Design review of a minibinder for a Parcubacteria ribosomal subunit interface protein

The starting design was an 89-residue minibinder with three helices, set against a largely helical face of a ribosomal subunit interface protein from the Parcubacteria group. All structures and binding effects here were computed, not measured, and may be mistaken.

Target sequence: MNITIQATNFELTEAIKIYIHEKFDAFSRVLERWEKEGPLELKVEVAKTTQHHRHGDVFYAEVTLILPGKTLRAQDTEPDLHKAIDRVKDILHEEIKKYKDKQTV

Starting binder: SALELDVDDELEIIAMVDGPDFWDYVREQQQQQQQQQQQQQQQQQQNAGAPLTIEELQRGYFERQREKKRKYRRLAEERLRRRAAAAAQ

The predicted pose of the binder on its target:
């Protein structure tokens, strides 16, 4: 599984990259069964709003996982980036379960 | 066939490894450090070290996650072996 990360409106530090990799690499063993034609791609997008003077900063996270026959997406917005990433991981976990339940393999 | 965990077992391990989030883990570490400092003051000793950096906290968090993953994987694999052994009788 290949993870790609894009950040908007903030610096993507090494600590944030490691956090994202550790959280989504948890799915590697589950996803192996769908990698017979090569590694799956998991795209992670994170963004910070800089315009919220009344509410402070908010962080958006989105993941896109391209599977055979279907693309899974999860997104969330939180005042904390780590929480946004964790929430997106939980949503993706449920989407993978739904995808697996529809497979005949 | 091999004694391999299926997709449902692997998804269950992920769910069982999920615990408090990173910031909950950080709060736990700070509370433990405060309790140790209070106990050392009652014993009239000063052994507090430097505070952990964010990188050190993150490393400890994921090491805990990896230890949990190994634990729950072992339990799932042992359960599978027991069922296979019972089915062979």
């Amino acid at each position: 599984m290949n993870i790609t990360i894009q950040a908007t409106n903030f610096e993507l530090t090494e600590a944030i990259k490691i956090y994202i990799h550790e959280k989504f690499d948890a799915f590697s063993r589950v996803l192996e069964r769908w990698e017979k034609e090569g590694p799956l791609e998991l795209k992670v997008e994170v963004a910070k709003t800089t315009q919220h003077h009344r509410h402070g900063d908010v962080f958006y996270a989105e993941v896109t996982l391209i599977l055979p026959g279907k693309t899974l997406r999860a997104q969330d917005t939180e005042p904390d980036l780590h929480k946004a990433i964790d929430r997106v991981k939980d949503i993706l976990h449920e989407e993978i379960k739904k995808y697996k339940d529809k497979q005949t393999v | 066939s091999a004694l391999e965990l299926d997709v449902d077992d692997e998804l269950e391990i992920i769910a069982m490894v999920d615990g408090p989030d990173f910031w909950d883990y950080v709060r736990e570490q700070q509370q433990q450090q405060q309790q140790q400092q209070q106990q050392q003051q009652q014993q009239q000793q000063q052994n507090a070290g430097a505070p952990l950096t964010i990188e050190e906290l993150q490393r400890g968090y994921f090491e805990r996650q990896r230890e949990k993953k190994r634990k729950y994987r072992r339990l799932a694999e042992e359960r599978l072996r027991r069922r296979a052994a019972a089915a062979a009788q």

In the binder's first helix, V7, L11 and I14 lay along target residues F27, V30, R33, H93, K97 and K100. The second helix brought F22 and W23 to the target's H82. From the third, Q58, Y61 and F62 gathered around target Y19. Binder D8, E10, D18 and R66 formed salt bridges with target K100, R29, K89 and E22, respectively.

1. The Q36G, Q42A, Q46P, A84L mutant looked like a better binder than the starting design in the prediction. None of these positions, spread over the second helix, the following loop and the third helix, touched the target steadily before or after. Elsewhere, binder I54 gained contact with target H82, while binder E10 lost its salt bridge to R29. Any benefit was probably indirect, perhaps through the binder's shape. This became the current lead, with all four changes carried forward.

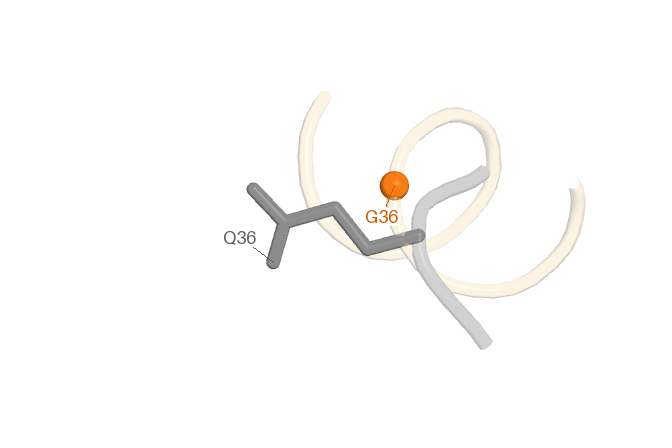
Q36G, with no target residue near enough to draw; close-ups show old side chains in gray, new ones in orange and target residues in blue. The close-ups each come from a single predicted structure, whose polar contacts are dashed; the discussion ignores those that don't recur across predictions.

2. With D8V and E55Y, predicted engagement with the target faded sharply, and no reliable placement was found. In the first helix, valine could not keep D8's salt bridge to target K100. In the third, tyrosine added bulk where E55 had rested against target A15. Either could have been responsible.

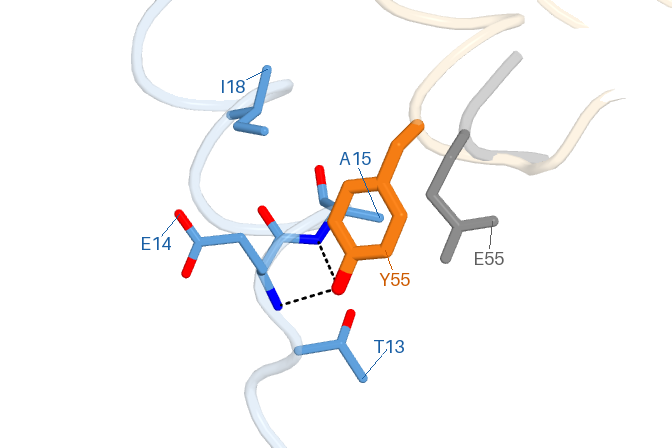
E55Y with target T13, E14, A15 and I18.

3. For I14N, D21N, Y61W and R66N, the computed verdict was a badly impaired binder, its position uncertain. I14 had lain against target F27 and H93, a patch that a polar asparagine would probably suit poorly. Tryptophan replaced the tyrosine hydrogen-bonded to target K23, and R66N removed the charge paired with target E22. Neutralizing D21, near the target's acidic D86, did not offset the rest.

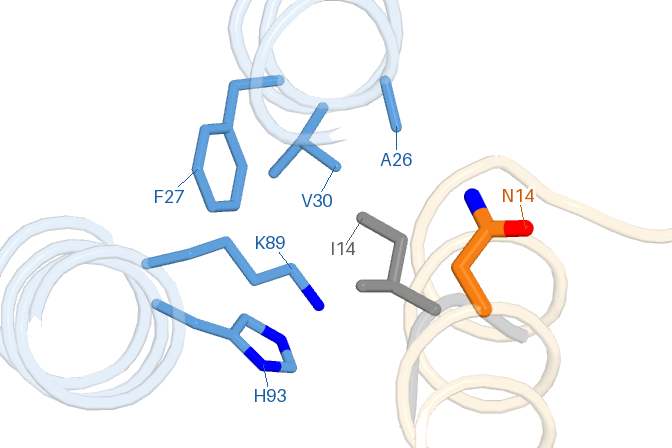
I14N with target A26, F27, V30, K89 and H93.

4. The L5F, I14R, D21N, F22M mutant was predicted to bind far worse than the current lead and had no dependable pose. Arginine put a charge into I14's greasy contact, and methionine removed the ring lying against target Y19 and H82. Loop residue L5 had bonded to target R33 through backbone, so the cost of its new side chain was unclear.

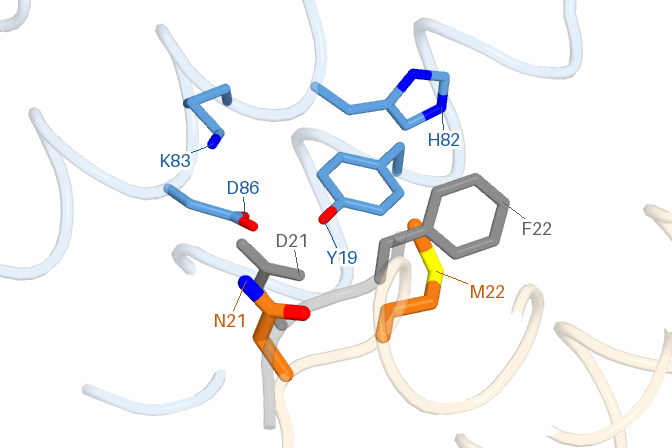
D21N and F22M laid onto the earlier pose, with target Y19, H82, K83 and D86.

5. Under F22I and E55F, modelled engagement fell steeply, leaving the binding position unresolved. Isoleucine is hydrophobic, but its branched shape may not replace a flat ring against target Y19 and H82. Phenylalanine, like tyrosine before it, may also have crowded target A15.

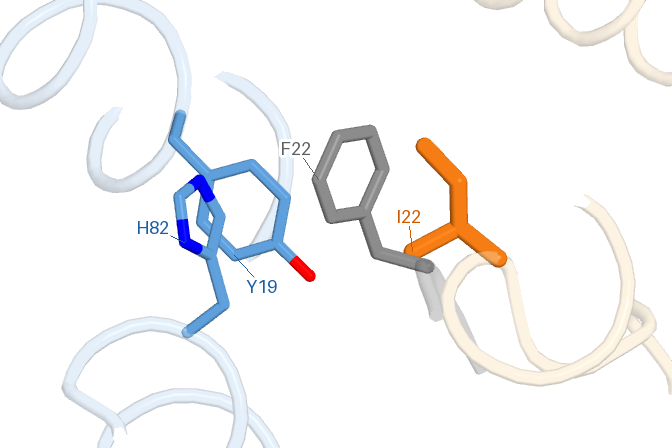
F22I laid onto the earlier pose, with target Y19 and H82.

6. E10M with D18I drew a predicted verdict of severe impairment, without a trustworthy pose. E10 had rested against target R29 and V30, and loop residue D18 had paired with target K89. Isoleucine removed a possible repulsion from target D90, but also the charge needed for that salt bridge.

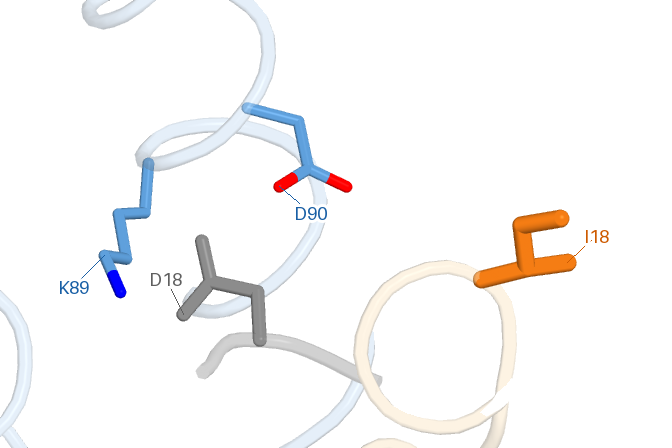
D18I laid onto the earlier pose, with target K89 and D90.

7. The L5A, E10L, F22I, R66Y mutant looked much weaker than the current lead in the model, which could not place it reliably. It gave up the ring beside target H82, the acid near target R29 and the positive partner of target E22, while shortening L5. These effects could not be separated.

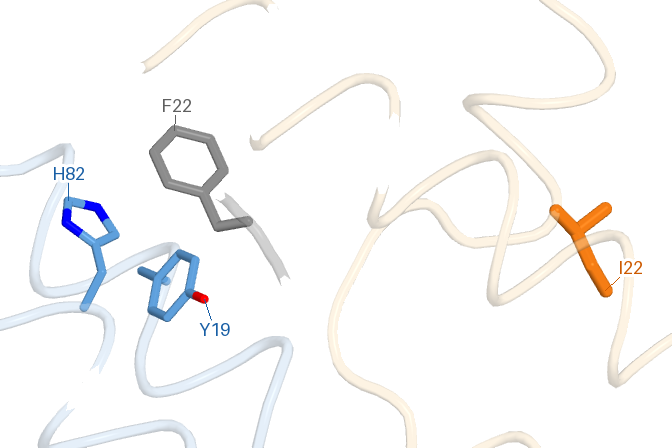
F22I laid onto the earlier pose, with target Y19 and H82.

8. With F22I and R66N alone, engagement was again expected to drop greatly, and the pose was uncertain. This smaller set suggested that the ring against target Y19 and H82, the salt bridge to target E22, or both were important.

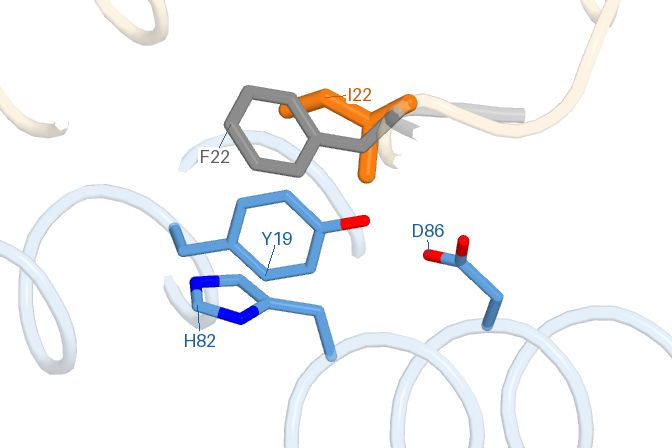
F22I with target Y19, H82 and D86.

9. For D6S and W23Q, the predicted verdict was an improved binder. Loop position 6 only grazed target R33, before and after. At the start of the second helix, glutamine kept tryptophan's hydrogen bond and contact with target D80, but leaned against K83 instead of H82. A flexible polar side chain may suit this charged spot, though neither change was tested alone. Both were carried into the new current lead.

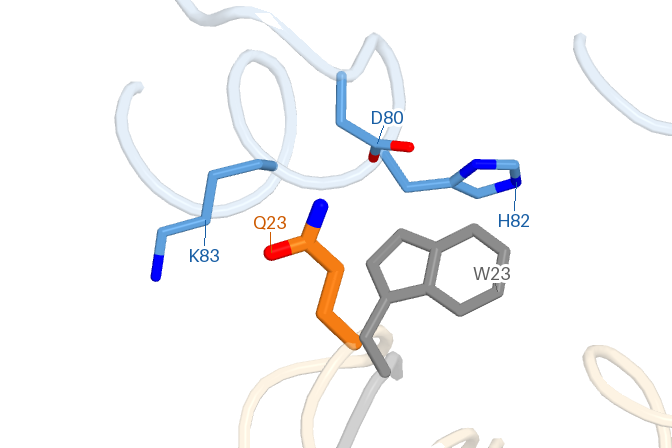
W23Q with target D80, H82 and K83.

10. The L52P, L80A mutant appeared far poorer than the current lead in the prediction, with no settled placement. Neither leucine had made steady contact with the target, so the interface offered no explanation. Proline in the loop or a smaller side chain in the third helix may have disturbed the binder's fold.

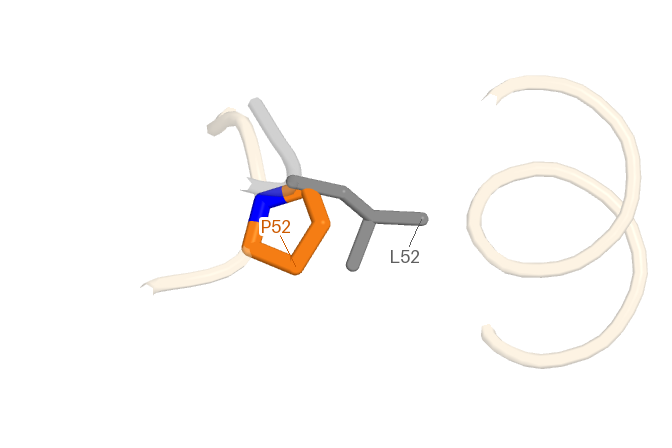
L52P, with no target residue near enough to draw.

11. With L5R, Q23L, Q58M and Y61H, computed engagement weakened drastically and no convincing pose emerged. Leucine and methionine could not supply the side-chain hydrogen bonds from Q23 to target D80 and from Q58 to target H82 and the A15 backbone. Histidine shortened Y61's reach toward target K23, and L5R brought a positive charge near target R33.

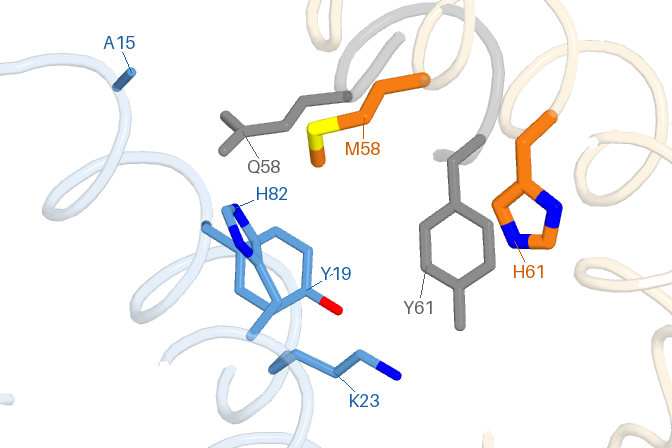
Q58M and Y61H laid onto the earlier pose, with target A15, Y19, K23 and H82.

12. P46A with E67R was judged an equivalent binder in the prediction. The loop and third-helix positions stayed clear of steady target contact, which probably explains why even a charge reversal was tolerated. It also suggested that P46 was not essential to the first mutant's gain. The current lead was retained.

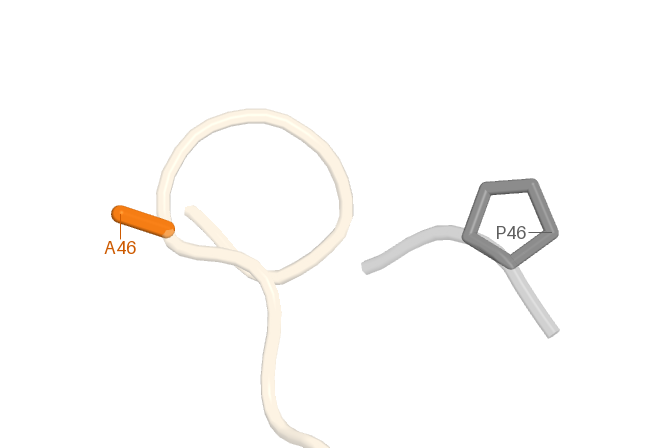
P46A, with the old binder laid onto the new pose and no target residue near enough to draw.

13. The D8G, L11I, F62Q, K69L mutant was modelled as a much worse binder than the current lead, with its placement in doubt. Glycine removed the partner of target K100 and may have loosened the first helix. Isoleucine reshaped the contact with target V30 and K97, while glutamine removed the ring against target Y19, E22 and K23. K69 had only brushed target A26.

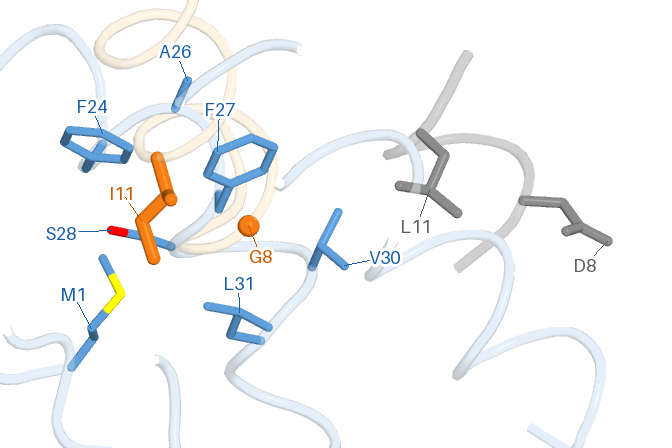
L11I and D8G laid onto the earlier pose, with target residues including F24, A26, F27, V30 and L31.

14. With L11F and R73K, predicted engagement declined heavily, and the binder could not be placed with confidence. Lysine kept the positive charge that R73 had held against target R29. Phenylalanine seemed the likelier cause, since the space by target V30 and K97 may favor leucine's particular shape.

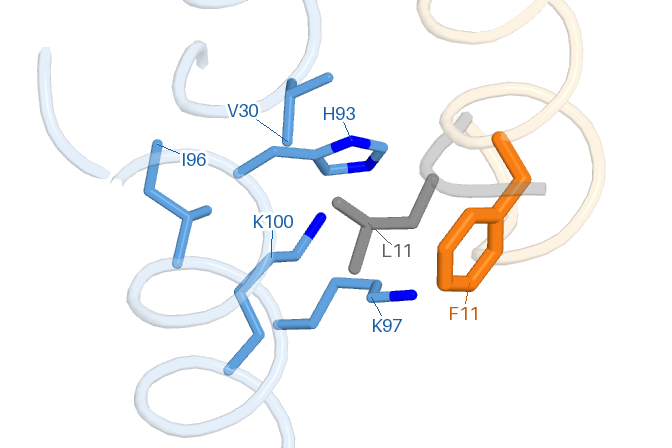
L11F with target V30, H93, I96, K97 and K100.

15. For E55D, Q58M, Y61F and R66E, all in the third helix, the computed verdict was a greatly impaired binder. Here the new contacts could be read. M58 lay against target A15, I18 and Y19 but lacked glutamine's hydrogen bonds. F61, without a hydroxyl, lost the bond to target K23 and scarcely reached it or Y19. D55 drew back from target A15, E66 faced target E22 with the same charge, and binder I54 lost contact with H82. Together these suggested that nonpolar contact could not replace the polar pairings.

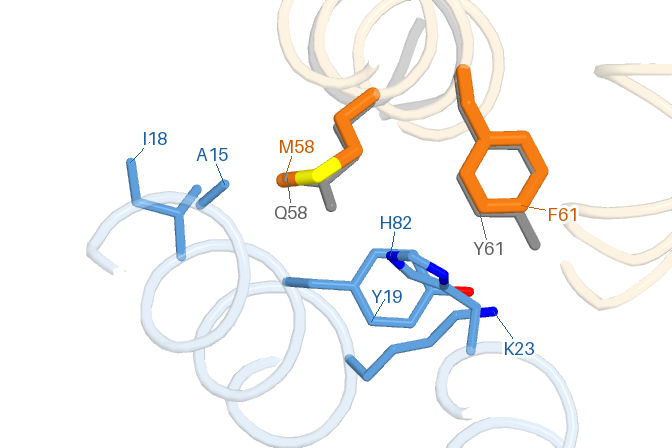
Q58M and Y61F with target A15, I18, Y19, K23 and H82.

16. The S6I, Q23E, E55F, F62V mutant looked far inferior to the current lead in the prediction and lacked a reliable pose. Glutamate put a negative charge beside target D80, phenylalanine added bulk near target A15, and valine was probably too short to span target Y19, E22 and K23. S6 had made little contact to lose.

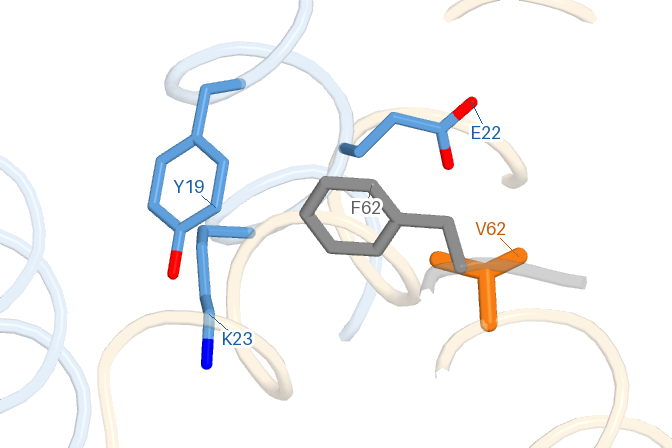
F62V laid onto the earlier pose, with target Y19, E22 and K23.

The best design overall was the ninth mutant, carrying D6S, W23Q, Q36G, Q42A, Q46P and A84L. It was predicted to bind far better than the start, with a confidently modelled interface.

Final binder: SALELSVDDELEIIAMVDGPDFQDYVREQQQQQQQGQQQQQAQQQPNAGAPLTIEELQRGYFERQREKKRKYRRLAEERLRRRLAAAAQ

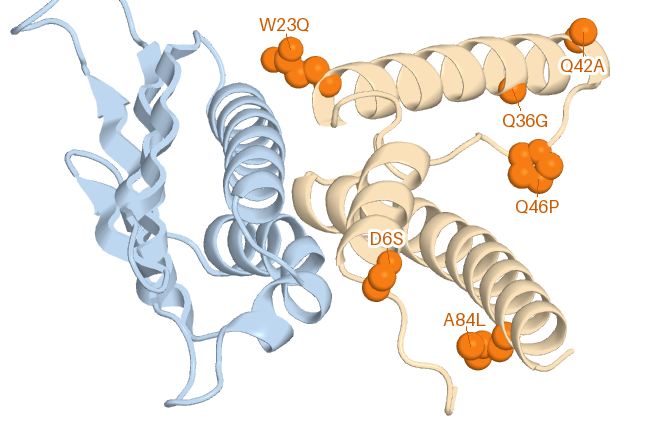
The final complex, with the target pale blue, the binder pale orange and side chains that differ from the start as orange spheres.

The predictions favored aliphatic side chains at binder positions 11 and 14, against target V30, K97, F27 and H93, and aromatic rings at 22, 61 and 62 around target Y19. They also favored hydrogen-bonding groups: Q23 for target D80, Q58 for target A15 and H82, and Y61's hydroxyl for target K23. Binder D8, D18, D21 and R66 supplied opposite charges for target K100, K89, K83 and E22.

The modelled outcomes argued against large rings at binder positions 11 and 55, polar residues at 14, acids facing target E22 or D80, and trading polar pairings for hydrophobic bulk. Positions off the interface could matter too, so L52 and L80 are best kept. Because every mutant combined changes, these preferences remain inferences about individual residues.